Researcher: The target is a CMP/dCMP-type deaminase domain-containing protein from Streptomyces longispororuber: MTPVFCTRRRFLSVASSVASSAVAVPSATGSAPSDERPDGQWWTGPWPTGLRAAAVRAMPAAVAYARSGRWPFGAVLVAADSGEVVAGAANTVQDEDPTAHAEMNVLRSATARGLSMARHVVVSTAEPCPMCAGALLWAGVRAVVFGTSSARIAALGVPQIALPFETVARHSTLGPHPAVGGGVRTDLTDPLYRAMARRRRRGRAG

The starting nanobody, numbered sequentially, is: QVQLQESGGGLVQAGGSLRLSCAASGSLSSPPEMGWYRQAPGKQREFVAISENDEIFYAGSVKGRFTISRDNAKNTVYLQMNSLEPEDTAVYYCNVYYNDDNYWGQGTQVTVSA

Modeller: All structures and outcomes here are computed predictions, untested by experiment.

Researcher: The binder's Ala59, in CDR2, grazes target Tyr65. Does the Ala59→Tyr mutant retain, exceed or fall short of the starting design's predicted binding?

Modeller: It falls far short, with no reliable binding pose. There may be too little room for a ring. The starting design remains the incumbent, the best so far and the base for further edits.

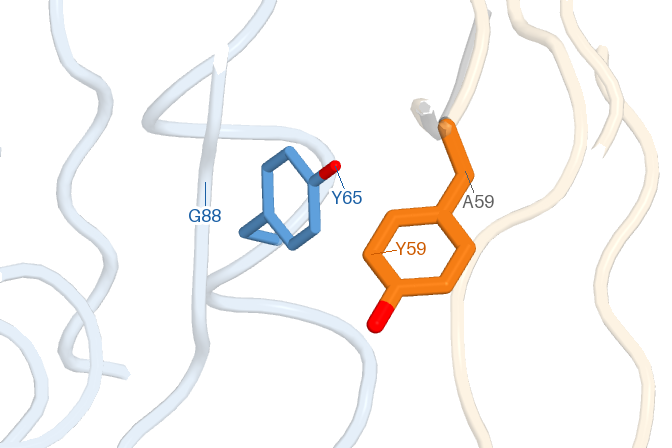
Ala59→Tyr is overlaid on the earlier pose near target Tyr65 and Gly88, with the old side chain gray, the new orange and target residues blue. The close-ups each come from a single predicted structure, whose polar contacts are dashed; a bond that most other predictions lack is treated as absent in the text.

Researcher: Glu33 in CDR1 forms a salt bridge with target Arg67, to which Asn102 in CDR3 hydrogen-bonds. Suppose Glu33→Leu and Asn102→Ser are present. Is the binder predicted to be poorer?

Modeller: No, better, and both edits carry forward. Leu33 lightly touches target Pro60, Val63 and Arg67, while Ser102 keeps the hydrogen bond. Binder Asn95 gains a hydrogen bond to Arg67 and binder Tyr97 one to the backbone of target Leu188, though binder Phe47 loses its backbone bond to target Ser68. Leucine may suit this partly nonpolar patch, but neither edit can be credited alone.

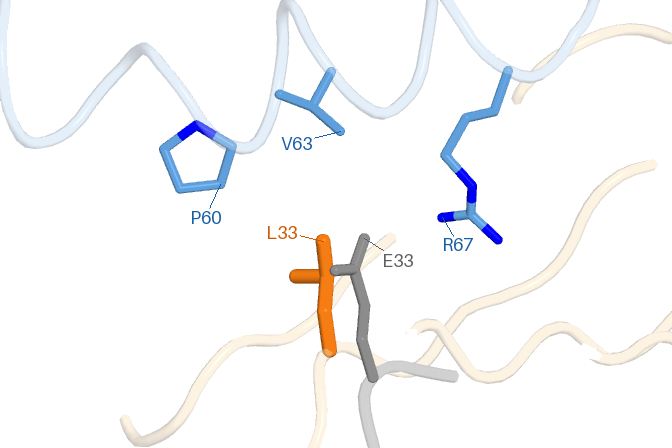
Glu33→Leu is shown with target Pro60, Val63 and Arg67.

Researcher: Asp100 in CDR3 rests against target Pro191 and forms a salt bridge with Arg194. Does Asp100→Tyr give better predicted affinity than the incumbent has?

Modeller: No, far poorer, and the binder's placement becomes uncertain. Losing the charge pair, adding bulk, or both could be responsible.

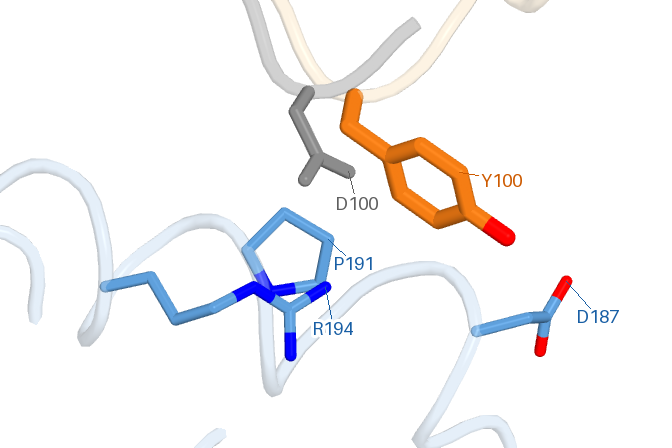
Asp100→Tyr is shown with target Asp187, Pro191 and Arg194.

Researcher: Ile50 in CDR2 sits against target Ala64, and Asn95 in CDR3 hydrogen-bonds to target Arg67. With Ile50→Lys and Asn95→Ser, does predicted binding match, exceed or trail the incumbent's?

Modeller: It trails badly, and no dependable pose emerges. Placing a charge at a nonpolar contact is probably costly, and serine may not reach Arg67, but the effects are entangled.

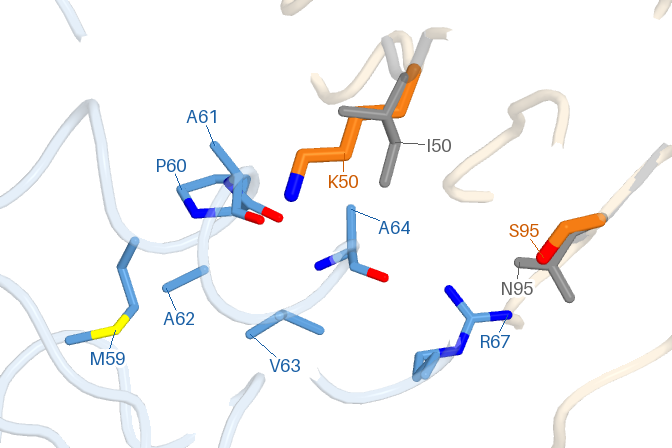
Ile50→Lys and Asn95→Ser are overlaid on the earlier pose near target Met59 through Ala64 and Arg67.

Researcher: Phe57 in CDR2 lies against target Ala58, Ala61 and Val85. In CDR3, Val96 has no steady contact and Ser102 bonds to target Arg67. Would Phe57→Leu, Val96→Trp and Ser102→Ala make a poorer binder?

Modeller: Yes, a far poorer one is predicted, with no convincing placement. Leucine offers less packing surface, alanine lacks the bonding hydroxyl, and tryptophan might disturb the loop. Any of these could matter.

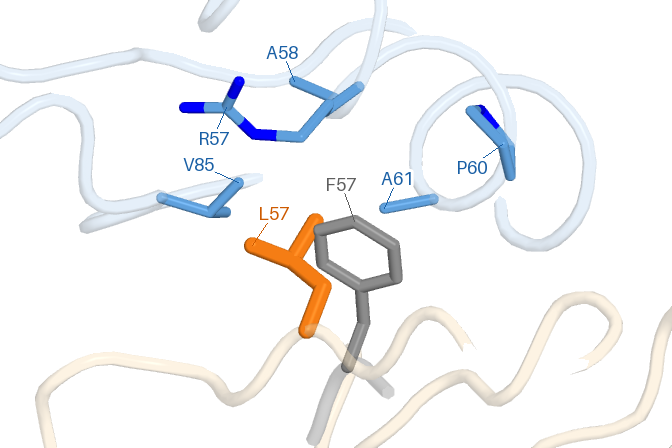
Phe57→Leu is shown with target Ala58, Ala61 and Val85.

Researcher: Binder Ala59 still brushes target Tyr65. Does Ala59→Tyr improve predicted affinity now that the incumbent carries Leu33 and Ser102?

Modeller: No, it is again far poorer, without a trustworthy pose. The same result on two backgrounds supports the inference that space here is tight.

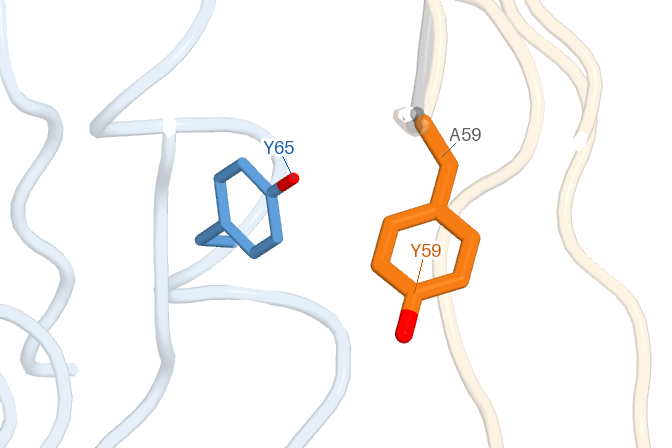
Ala59→Tyr is overlaid on the earlier pose beside target Tyr65.

Researcher: Phe57→Val replaces the ring against target Ala58, Ala61 and Val85, and Ser102→Asp replaces the hydroxyl bonded to target Arg67. Does this mutant retain, exceed or fall short of the incumbent's modelled binding?

Modeller: It falls far short, and its pose is unresolved. Aspartate could in principle pair with arginine, but it does not rescue this mutant. Valine may be too small for the patch, though neither edit is isolated.

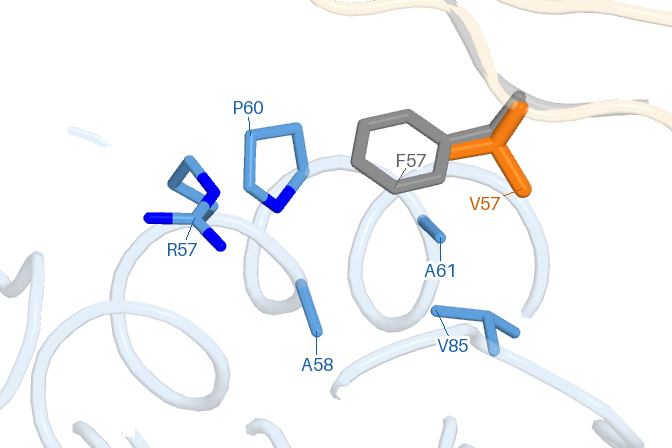
Phe57→Val is overlaid on the earlier pose near target Ala58, Ala61 and Val85.

Researcher: Asp101 in CDR3 forms a salt bridge with target Arg198. Suppose the binder carries Asp101→Lys. Is it expected to be poorer?

Modeller: Yes, poorer. Lys101 finds no lasting contact. Reversing the charge removes an attraction to the arginine, which likely explains the drop.

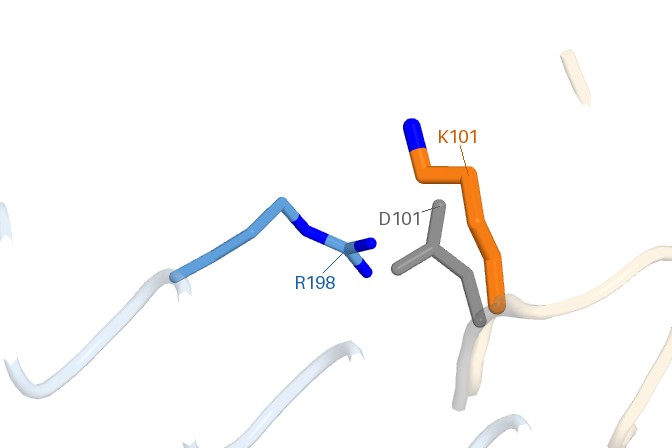
Asp101→Lys is shown with target Arg198.

Researcher: Binder Ile50, Asp101 and Ser102 contact target Ala64, Arg198 and Arg67, respectively. Do Ile50→Pro, Asp101→His and Ser102→Val give better computed affinity than the incumbent's?

Modeller: No, far poorer, with no reliable arrangement of the complex. Proline may distort the backbone, histidine lacks the negative charge, and valine's side chain cannot hydrogen-bond. Their separate costs are unknown.

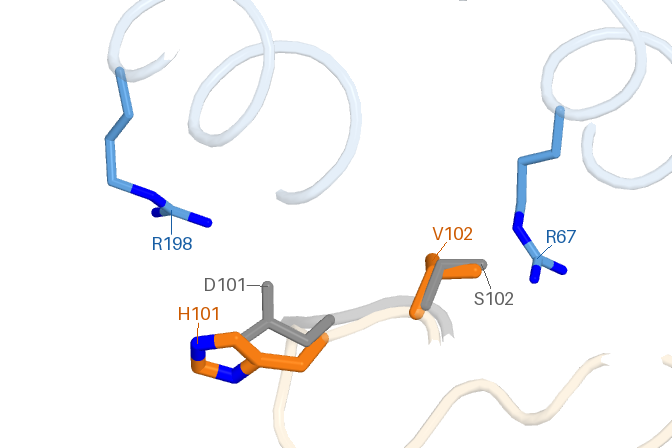
Asp101→His and Ser102→Val are overlaid on the earlier pose near target Arg67 and Arg198.

Researcher: Phe57→Tyr adds a hydroxyl to the ring on target Ala58, Ala61 and Val85, while Ser102→Ile replaces the serine bonded to target Arg67. Does predicted binding hold, rise or fall?

Modeller: It falls far below the incumbent's, leaving the pose in doubt. The nonpolar patch may not welcome a hydroxyl, or isoleucine may be a poor neighbor for Arg67.

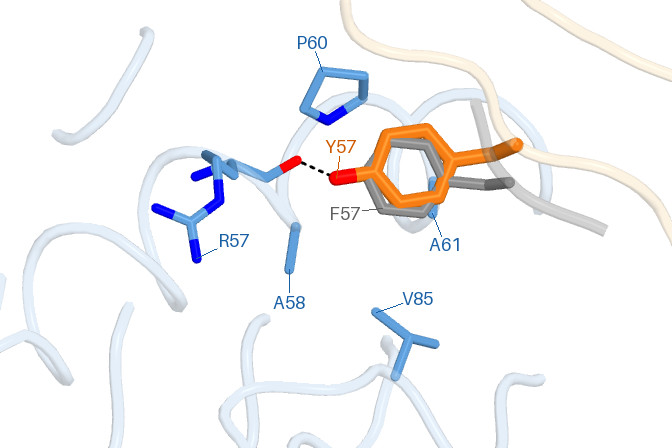
Phe57→Tyr is shown with target Ala58, Ala61 and Val85.

Researcher: Binder Phe57 covers that same patch, and Asp100 meets target Pro191 and Arg194. Would Phe57→Val with Asp100→Thr make a poorer binder?

Modeller: Yes, far poorer in the prediction, and it cannot be placed with confidence. Reduced packing and a lost salt bridge plausibly weaken two separate parts of the interface.

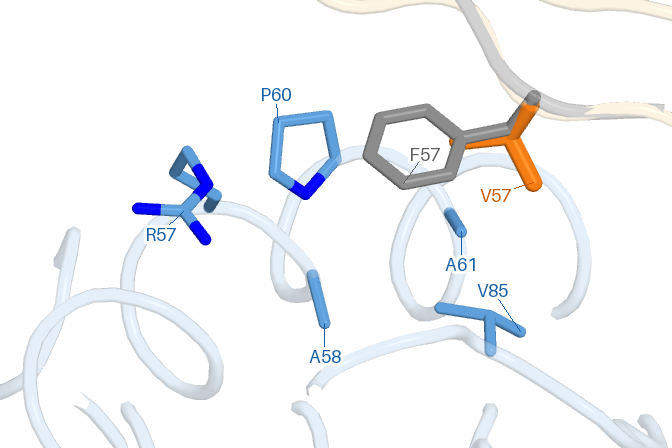
Phe57→Val is overlaid on the earlier pose near target Ala58, Ala61 and Val85.

Researcher: Tyr97 in CDR3 lies against target Arg67, Leu188 and Leu192, and hydrogen-bonds to the Leu188 backbone. Does Tyr97→Lys improve on the incumbent's predicted affinity?

Modeller: No, it is far poorer, with no credible pose. A positive charge may be ill suited to a site between an arginine and two leucines.

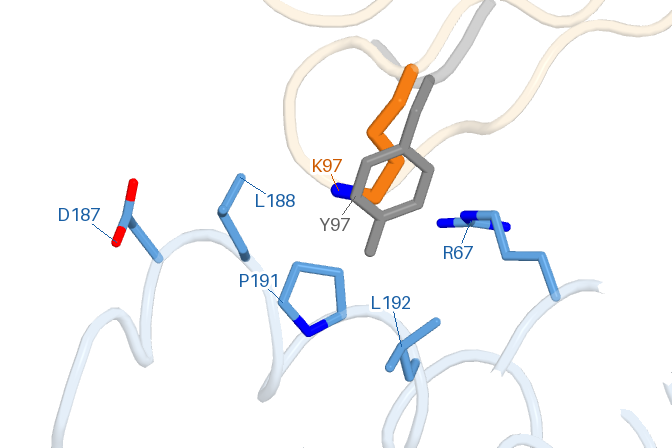
Tyr97→Lys is shown with target Arg67, Leu188 and Leu192.

Researcher: Glu55 in CDR2 rests against target Arg57. Does the Glu55→Asn mutant retain, exceed or fall short of the incumbent's predicted binding?

Modeller: It far exceeds it and becomes the incumbent. Asn55 hydrogen-bonds to the backbone of Arg57. The glutamate makes no salt bridge despite its opposite charge, so a shorter, neutral amide seems the better fit.

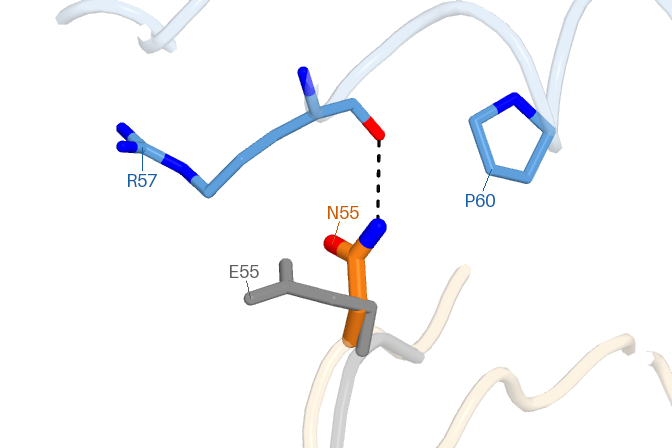
Glu55→Asn is shown with target Arg57 and Pro60.

Researcher: Pro32 in CDR1 has no consistent target contact. Suppose Pro32→Lys is present. Is the binder predicted to be poorer?

Modeller: No, better, so the edit stays. Lys32 just reaches target Asp187 and Leu188. Attraction to the aspartate or a freer backbone might help, but such light contacts do not settle the cause.

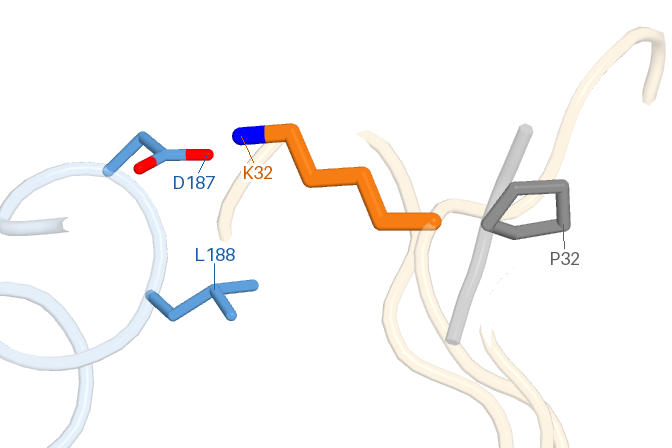
Pro32→Lys is shown with target Asp187 and Leu188.

Researcher: Binder Tyr97 now lies against target Val63 and Arg67, hydrogen-bonding to the latter. Asn53 in CDR2 and Asn99 in CDR3 lack steady contacts. Do Asn53→Gly, Tyr97→Val and Asn99→Gly give better modelled affinity?

Modeller: Yes, better, and all three join the incumbent. Val97 only grazes Arg67, and neither glycine makes a lasting contact, so contacts do not explain the gain. The glycines may relax the loops, and in their company the ring at 97 is dispensable.

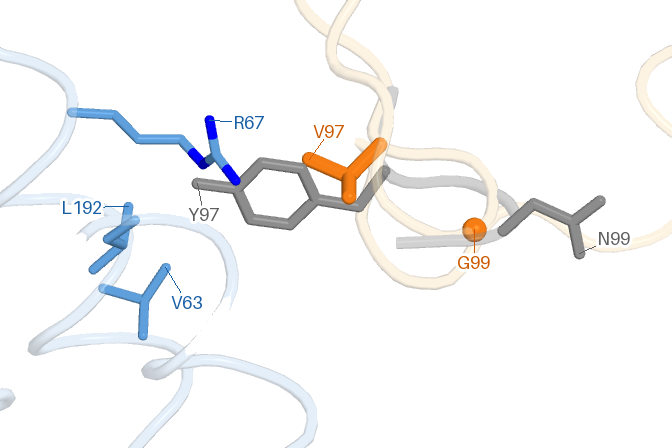
Tyr97→Val and Asn99→Gly are shown with target Val63, Arg67 and Leu192.

Researcher: Binder Asn95 now only brushes target Arg67, binder Ser102 bonds to it, and Asp100 meets target Pro191 and Arg194. With Asn95→Glu, Asp100→Asn and Ser102→Arg, does predicted binding match, exceed or trail the incumbent's?

Modeller: It trails by a wide margin. Glu95 gains a salt bridge with Arg67, but Asn100 has only a hydrogen bond to Arg194. Arg102 bonds to the backbone of target Leu188 while pressing its positive charge against Arg67. In the binder's framework, Gln44 gains contact with target Gly69, Phe47 regains its bond to target Ser68, and Tyr37 loses contact with that serine. Repulsion and the lost Arg194 salt bridge probably outweigh the gains.

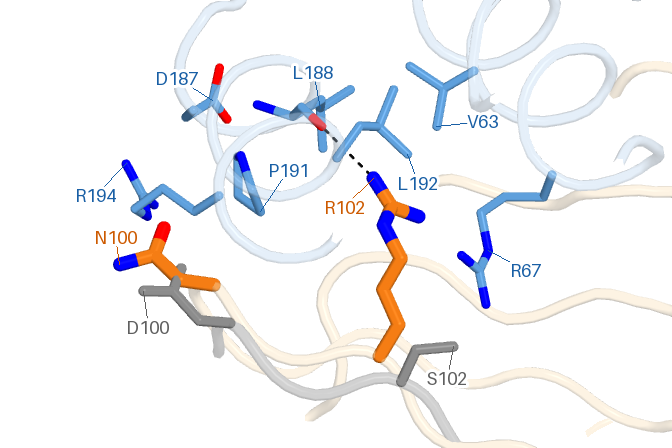
Ser102→Arg and Asp100→Asn are shown with target Arg67, Leu188, Pro191 and Arg194.

Researcher: Which design is best overall?

Modeller: The one carrying Pro32→Lys, Glu33→Leu, Asn53→Gly, Glu55→Asn, Tyr97→Val, Asn99→Gly and Asn102→Ser. It has a confidently modelled interface and is predicted to bind far better than the start: QVQLQESGGGLVQAGGSLRLSCAASGSLSSPKLMGWYRQAPGKQREFVAISEGDNIFYAGSVKGRFTISRDNAKNTVYLQMNSLEPEDTAVYYCNVVYGDDSYWGQGTQVTVSA

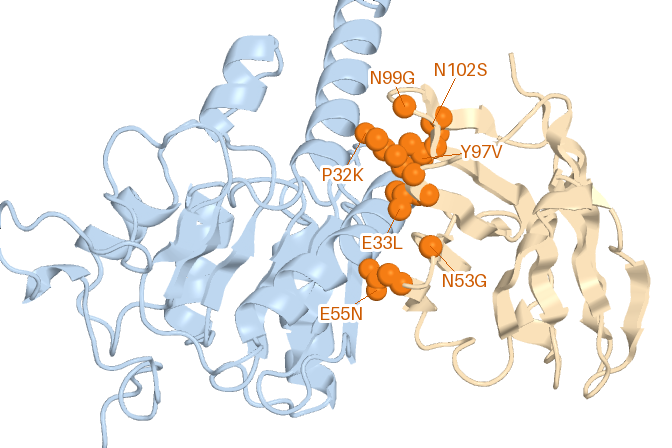
The final complex is shown with the target pale blue, the binder pale orange and side chains that differ from the start as orange spheres.

Researcher: What does this target want from a binder?

Modeller: The predictions favor nonpolar packing along its helices. Binder Tyr37, Phe47 and Ile50 gather around target Ala64, binder Phe57 covers target Arg57, Ala58, Ala61 and Val85, and binder Lys32 and Leu33 lie against target Leu188.

They also favor well-placed partners for the target's arginines: an acidic Asp100 for Arg194, a small polar Ser102 for Arg67, and a neutral Asn55 for the backbone of Arg57. Single edits support the choices at 32, 55 and 100. Binder Glu52 also pairs with target Arg185, and binder Arg45 bonds to the Arg67 backbone, though no edit probes either.

The predictions argue against bulk at binder position 59, losing the acid at 100, and lysine at 97 or 101, near target arginines, although lysine helps at 32, near an aspartate. Ile50, Phe57 and Ser102 look worth keeping, with the caveat that every mutant replacing one of them also carries other edits.